Q: The target is a RuvB C-terminal winged helix domain-containing protein from Thermoprotei: MPCRRSNPLDETGKAILKALNELNKPAGCKEIAEKAGLETRKVMGKIRSLLNNGFIERPEKGRYIITEKGRQAVA

The starting binder is an antibody Fv: VH: QVQLVQSGAEVKKPGASVKVSCKAFGYTSTNYFIHWVRQAPGQGLEWVGWIYSFLGITNYAQKFQGRVTMTRDTSISTAYMELSRLRSDDTAVYYCARRGHNGTDLPIWGQGTMVTVSS VL: DIQMTQSPSSVSASVGDRVTIACRASESVDDDLNWYQQRPGKAPQLLIYAASNLASGVPSRFSGSGSGTDFTLTINSLQPEDFATYYCQQDEKSPYTFGGGTKLEIK

The two are predicted to dock like this:
């Protein structure tokens, strides 16, 4: 098992999921960051891990939306 | 293995509405996008929009904004597309399609529903 | 909206031929370009996604190339089942527009 796999549900990941859950619509990294109280580049750096692990979906390039799994992770 | 089965052909008069269904078989997930694509006889493919099953959120091509409504019923794994104020140039086969994991490519298509609008 | 222009609109070819079909986008779509095959009376079927990746079950005689605005579908050694209409589609930005199609006919 690779020891370098990022934890999608660290503090940053959970903040992103909470922000998307409140937004309840497709949103770009800047809008997510504003809602979450994070720097945009921290959101950009976490997004792939959240996507790859099924916590979010990408309905179109640069826009993200929460999944059922993502909502459950921050409920 | 996912399959999409659509409702049968429809014949409508101008000004009417049509509602096409698209039922998914194989497995159920609430996190999928159903795209709708139409094809007028002898013509190419035209993207209509998508619906996200989990939240019921939609994205419509501007051309159809105000005339198309996409909905779903997750309890029966079915998506719907309703097109109102039909015109003769809405005559087309309407396809539902499900996107793959790699973005918005469409590997899985329903068989199509012919909608004919004639006076 | 991103306009997708396919050429040629039709091509006649023989079994065993090599055919190329071009697709041009009105603005960059990076590698967000898909190709579909549609046989008469059937739904489209995905051939290529992300410009160059073969979809599951697609024969290796199909290949895609390009990035940005200019893309090509190549079919090496045509088979009888390849006579169909081919569509490109960009999935960079909604609306996810299709090219006008290229009809491949038996010579």
């Amino acid at each position: 098992m690779p020891c370098r796999r990022s934890n999608p549900l660290d503090e940053t990941g959970k903040a992103i999921l909470k922000a998307l859950n409140e937004l309840n619509k497709p949103a770009g990294c800047k809008e997510i960051a504003e809602k979450a109280g994070l720097e945009t580049r921290k959101v950009m750096g976490k997004i792939r891990s959240l996507l790859n692990n099924g916590f979010i979906e990408r309905p179109e390039k640069g826009r993200y939306i929460i999944t059922e799994k993502g909502r459950q992770a921050v409920a | 293995q996912v399959q999409l089965v659509q409702s049968g052909a429809e014949v409508k008069k101008p000004g009417a509405s049509v509602k096409v269904s698209c039922k998914a078989f194989g497995y159920t997930s609430t996190n999928y996008f159903i795209h709708w694509v139409r094809q007028a006889p002898g013509q190419g493919l035209e993207w209509v929009g998508w619906i996200y099953s989990f939240l019921g959120i939609t994205n419509y091509a501007q051309k159809f904004q105000g005339r198309v409504t996409m909905t779903r019923d997750t309890s029966i794994s079915t998506a719907y597309m309703e097109l109102s104020r039909l015109r003769s140039d809405d005559t087309a086969v309407y396809y539902c399609a499900r996107r793959g994991h790699n973005g918005t490519d469409l590997p899985i298509w329903g068989q199509g529903t012919m909608v004919t609008v004639s006076s | 909206d991103i306009q997708m222009t396919q050429s040629p609109s039709s091509v006649s070819a023989s079994v065993g031929d090599r055919v190329t079909i071009a697709c041009r986008a009105s603005e960059s779509v990076d590698d967000d370009l898909n190709w579909y095959q549609q046989r008469p009376g059937k739904a489209p079927q995905l051939l290529i996604y992300a410009a160059s990746n073969l979809a599951s079950g697609v024969p290796s005689r199909f290949s895609g190339s390009g990035s940005g605005t200019d893309f090509t579908l190549t079919i090496n050694s045509l088979q009888p089942e390849d006579f169909a209409t081919y569509y490109c589609q960009q999935d960079e930005k909604s609306p996810y527009t299709f090219g006008g199609g290229t009809k491949l006919e038996i010579k």

Where do they meet?

A: Mainly along the target's loop from Glu57 to Lys61 and its stretch from Ile65 to Arg71, which runs into a helix. All structures and binding effects here are predicted, not measured. Binder residues carry HC (heavy chain) or LC (light chain), numbered sequentially along each; unprefixed residues are the target's.

Q: Round 1 swaps in HC F33V and HC N102G. Does the binder hold on any differently?

A: Yes, it is predicted to hold on better, and becomes the template, the design that further mutations build on. HC Val33, in CDR-H1, keeps the phenylalanine's contact with Pro59 but leaves Glu57. In CDR-H3, HC Gly102 hydrogen-bonds through its backbone to Glu57 and Arg58, where asparagine had no steady partner. HC Trp50 also gains a bond to Glu60. Smaller residues may let the loops settle closer, though neither mutation can take sole credit.

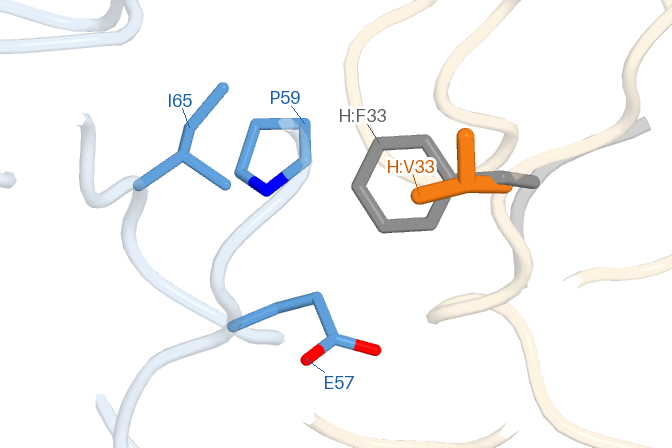
HC F33V beside Glu57, Pro59 and Ile65, with the old side chain gray, the new one orange and target residues blue. Dashes in these pictures mark polar contacts in a single prediction; the description keeps to bonds found in a majority of the models.

Q: Are round 2's HC N31S, F54K, D105L and L106F deleterious to binding?

A: Yes, severely so in the prediction, which finds no reliable pose. In the template, HC Asn31 touches Thr67 and Glu68, HC Phe54 in CDR-H2 lies against Thr67, Glu68 and Arg71, and the other two make no steady contact. Losing the ring is a plausible cause, but is not isolated here.

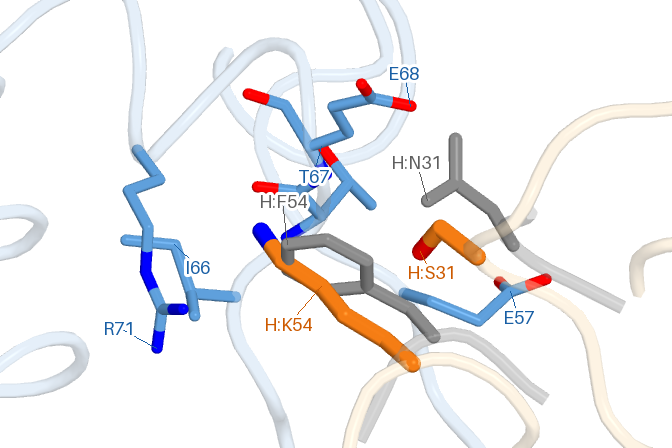
HC F54K and N31S, overlaid on the template's pose near Thr67, Glu68 and Arg71.

Q: Do HC G103D and LC E92Q, in round 3, make the association less stable?

A: Yes, the modelled association is less stable. HC Asp103 forms a salt bridge with Arg58, which glycine only grazed. However, LC Gln92 gives up the glutamate's bridge to Lys61, and LC Asp30 loses its own. The new charge pair may not repay the losses around that lysine.

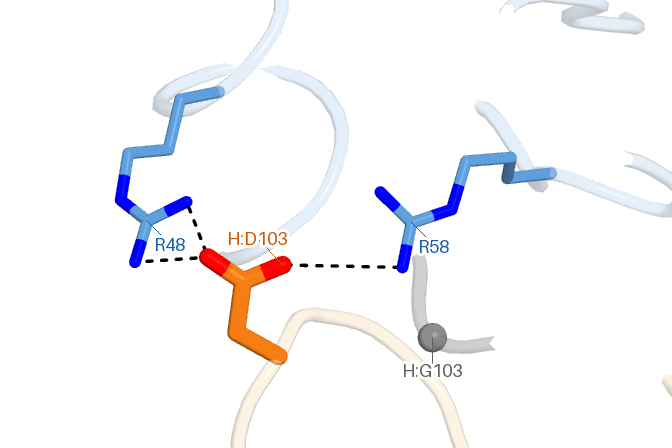
HC G103D near Arg48 and Arg58, with the old binder overlaid on the new pose.

Q: Is round 4, with HC N31D, L55Y, R99L and G102S, likely to be harmful?

A: Yes, it is predicted to be very harmful, with no dependable pose. Leucine cannot reproduce the hydrogen bonds from HC Arg99 to the backbone of Arg58 and Pro59. Larger residues might also crowd HC Leu55's place against Asn24 and Ile65, or HC Gly102's beside Glu57.

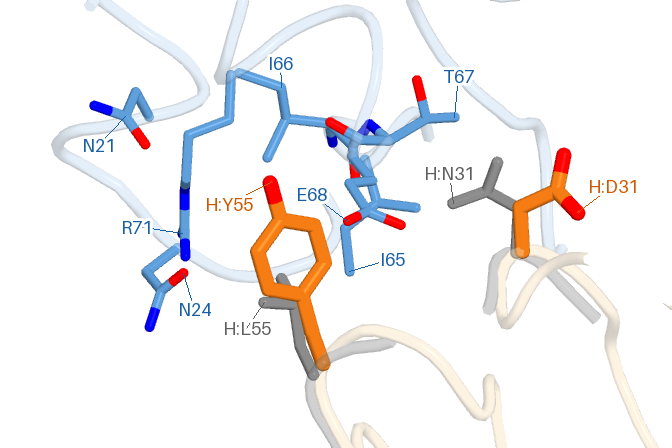
HC L55Y and N31D, overlaid on the template's pose near Asn24, Ile65, Thr67 and Glu68.

Q: If round 5 swaps in HC W50H and Y52W, does the hold change?

A: Yes, the predicted hold is far weaker, and the placement is uncertain. In the template's CDR-H2, HC Trp50 covers Pro59 and bonds to Glu60, while HC Tyr52 rests against Glu57 and Ile65 and bonds to the Ile66 backbone. Simply keeping both positions aromatic seems insufficient.

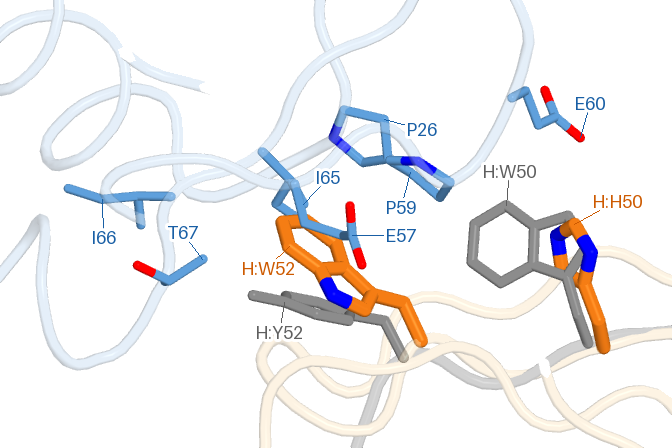
HC Y52W and W50H, overlaid on the template's pose near Glu57, Pro59, Glu60 and Ile65.

Q: Is HC N31D alone, in round 6, deleterious?

A: No, it is predicted to be advantageous, and it joins the template. Aspartate stays against Thr67 but drops the asparagine's hydrogen bond to the Glu68 backbone. The contacts do not explain the gain.

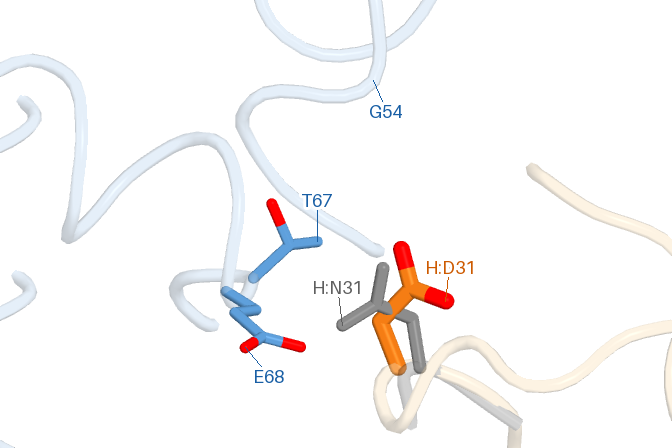
HC N31D beside Gly54, Thr67 and Glu68.

Q: Does HC F54V, in round 7, destabilize the association?

A: Yes, its computed stability falls sharply. Valine only brushes the Thr67, Glu68 and Arg71 surface that phenylalanine covered, and HC Thr30 loses its bond to Glu68. Hydrophobicity without the ring's reach appears inadequate.

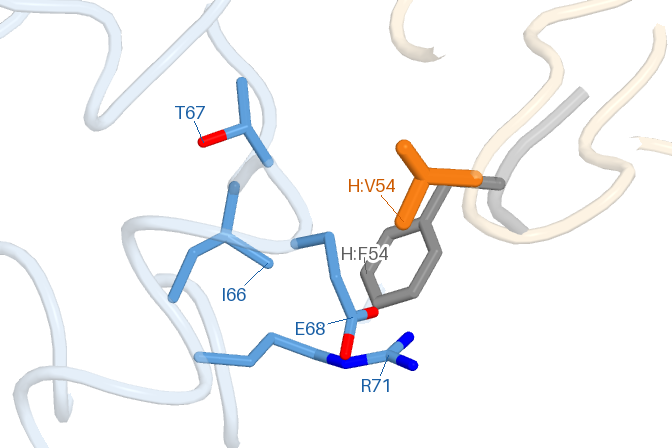
HC F54V beside Ile66, Thr67, Glu68 and Arg71.

Q: Round 8 combines HC W50F, Y52N and G100I with LC D30A. Is harm likely?

A: Yes, great harm is predicted, and no convincing pose emerges. The mutations remove the indole that bonds to Glu60, the ring against Ile65 and a charge paired with Lys61, while adding bulk near Glu57. Any of these could contribute.

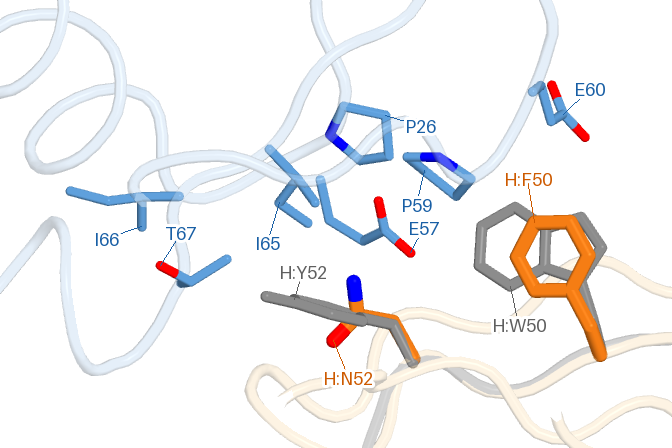
HC Y52N and W50F, overlaid on the template's pose near Glu57, Pro59, Glu60 and Ile65.

Q: With LC D32N in round 9, does the binder hold on differently?

A: Not really; the predicted hold is about the same, so the template stays. This CDR-L1 residue loses its salt bridge to Lys61, and HC Ile57 slips off Ile65. The bridge may be dispensable while LC Asp30 and LC Glu92 remain.

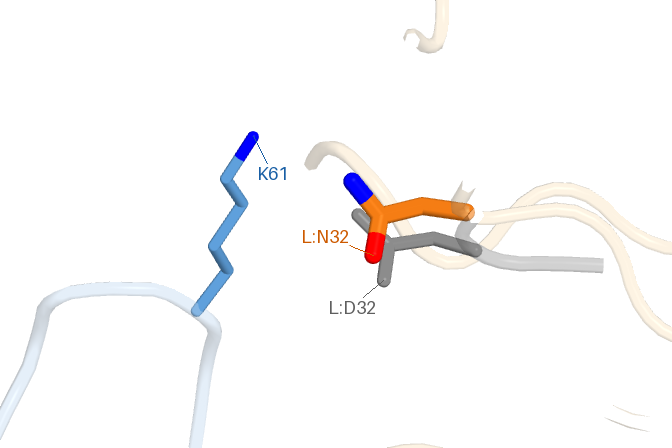
LC D32N beside Lys61.

Q: Is round 10's HC F54S deleterious?

A: Yes, strongly deleterious in the prediction. Serine hydrogen-bonds to Arg71 but forfeits the ring's packing, while HC Leu55 parts from Asn24 and HC Ile57 from Ile65. As with valine, the inference is that this patch needs broad coverage: even charged residues have carbon-rich stems for a ring to lie on.

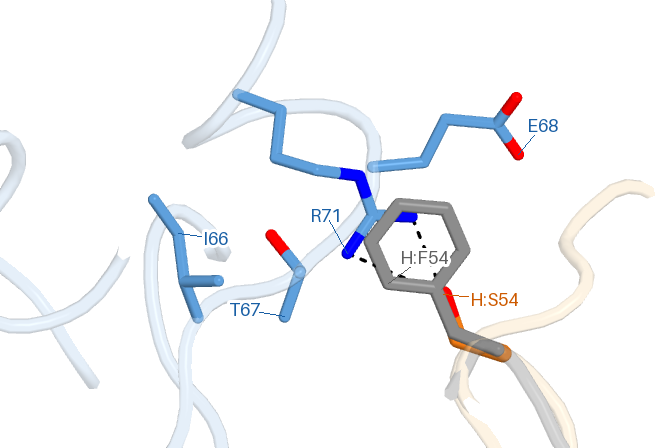
HC F54S beside Thr67, Glu68 and Arg71.

Q: Does HC W50H by itself, in round 11, make the complex less stable?

A: Yes, much less stable as modelled. Histidine hardly reaches Pro59 and Glu60, losing the tryptophan's packing and hydrogen bond. LC Tyr96 also loses a bond to Glu60, and HC Leu55 and HC Ile57 lose contacts, suggesting that the large indole supports its surroundings too.

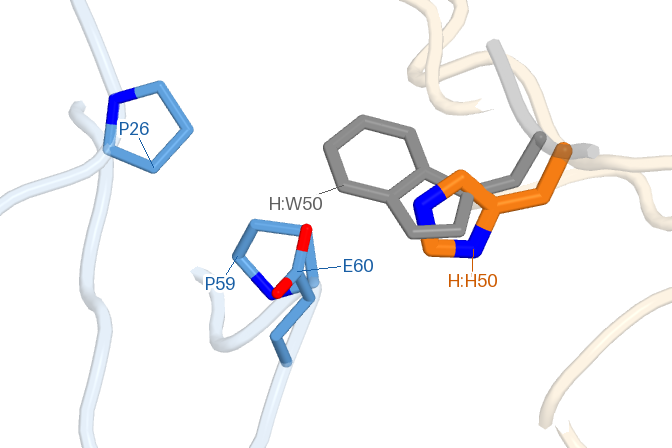
HC W50H beside Pro26, Pro59 and Glu60.

Q: Are HC D31Y, F54R, I57V and H101W likely to hurt in round 12?

A: Yes, predicted binding is far worse. The pose shifts: HC Tyr31 takes over the phenylalanine's patch, and HC Arg54 bonds to the Asn21 backbone. HC Val57 keeps Pro26 but leaves Ile65. HC Trp101 trades the histidine's bonds with Leu51 and Glu57 for contacts with Glu68, Lys69 and Gln72. The new contacts apparently cannot replace the original fit.

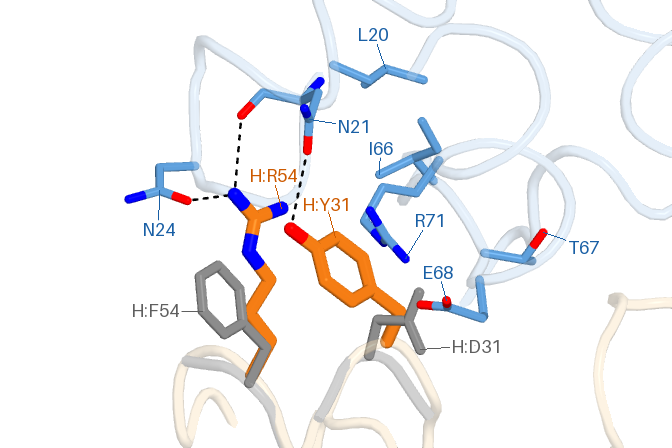
HC D31Y and F54R near Asn21, Thr67, Glu68 and Arg71, with the old binder overlaid on the new pose.

Q: Round 13 swaps in HC Y52R and H101R with LC D32S and Y96F. Is the hold any different?

A: Yes, the binder is expected to lose much of its hold, and its position is unresolved. The arginines might seem suited to nearby Glu57, but may fail to reproduce the tyrosine's packing and the histidine's hydrogen bonds. The light chain's share, at Lys61 and Glu60, cannot be separated out.

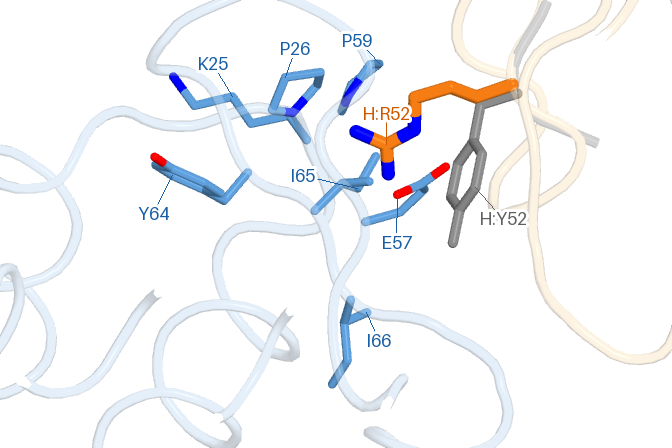
HC Y52R, overlaid on the template's pose near Glu57, Ile65 and Ile66.

Q: Is HC Y52N alone deleterious in round 14?

A: Yes, predicted binding suffers greatly, and this single mutation leaves no trustworthy pose. Asparagine is probably too short to lie across Glu57 and Ile65 and reach the Ile66 backbone as tyrosine does.

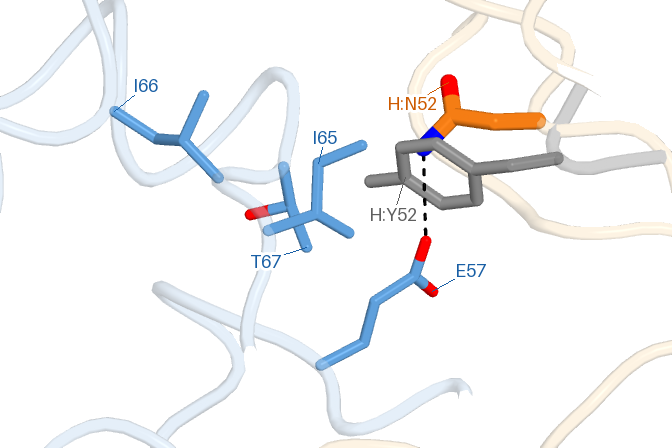
HC Y52N with Glu57, Ile65, Ile66 and Thr67.

Q: Do round 15's HC S53A and L55Y lower the association's stability?

A: Yes, the computed drop is large, with no clear binding arrangement. HC Ser53 has no steady target contact, whereas HC Leu55 fits against Asn24 and Ile65. Both variants carrying this tyrosine fare badly, which suggests crowding, but neither tests it alone.

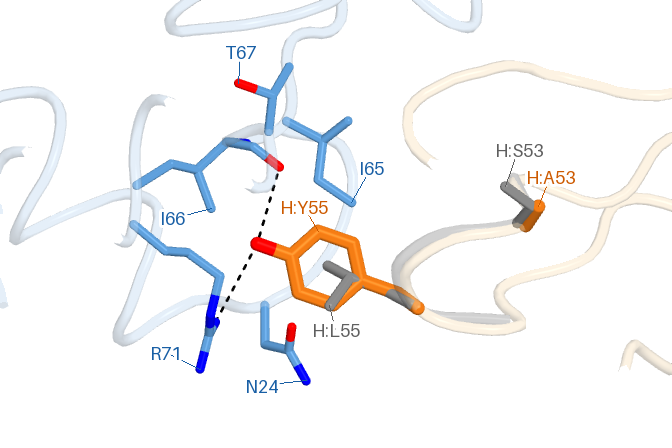
HC L55Y and S53A, overlaid on the template's pose near Asn24 and Ile65.

Q: Is round 16, with HC D31S, I57V and G103T plus LC Y96F, likely to be harmful?

A: No, it is predicted to be beneficial, and all four mutations enter the template. HC Ser31 keeps the Thr67 contact and restores the bond to the Glu68 backbone. HC Val57 retains Pro26 and Ile65, HC Thr103 only skims Arg58, as glycine did, and LC Phe96 stays against Glu60 without the tyrosine's hydrogen bond. The restored bond may help, but round 6 improved while losing it, so the cause remains open.

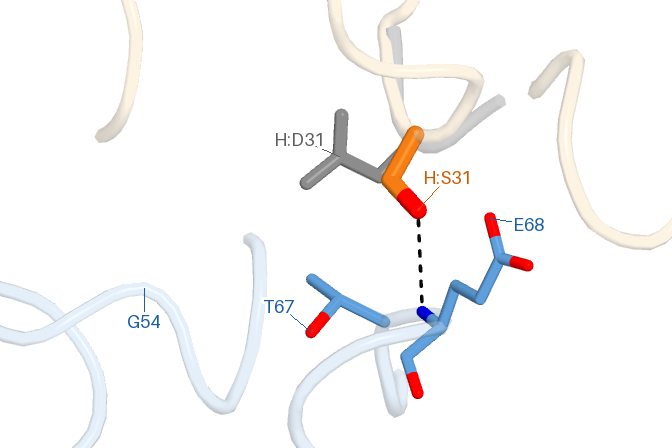
HC D31S beside Gly54, Thr67 and Glu68.

Q: Which design comes out best overall?

A: The one from round 16, with a confidently modelled interface and far better predicted binding than the start. It carries HC N31S, F33V, I57V, N102G and G103T, plus LC Y96F: VH: QVQLVQSGAEVKKPGASVKVSCKAFGYTSTSYVIHWVRQAPGQGLEWVGWIYSFLGVTNYAQKFQGRVTMTRDTSISTAYMELSRLRSDDTAVYYCARRGHGTTDLPIWGQGTMVTVSS VL: DIQMTQSPSSVSASVGDRVTIACRASESVDDDLNWYQQRPGKAPQLLIYAASNLASGVPSRFSGSGSGTDFTLTINSLQPEDFATYYCQQDEKSPFTFGGGTKLEIK

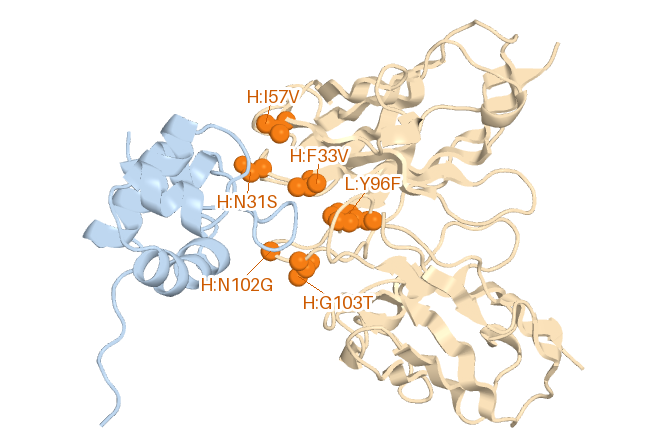
The final complex, with the target pale blue, the binder pale orange and side chains that differ from the start as orange spheres.

Q: What does this target want from a binder?

A: The predictions most clearly favor large aromatics in CDR-H2: HC Trp50 on Pro59 and Glu60, HC Tyr52 across Glu57 and Ile65 with a bond to the Ile66 backbone, and HC Phe54 over Thr67, Glu68 and Arg71.

Around them, the favored design has aliphatic side chains at HC 33, 55 and 57, a small polar one at HC 31, and hydrogen bonds from HC Arg99, HC His101 and the HC Gly102 backbone to the Glu57–Pro59 loop. Acidic light-chain residues surround Lys61, though LC Asp32 can lose its charge with little predicted effect. Much of this outer evidence comes from combined mutations, so it is less certain.

The predictions argue against shrinking any of those aromatics or trading their packing for a polar contact and, more tentatively, against enlarging HC Leu55 or neutralizing LC Glu92.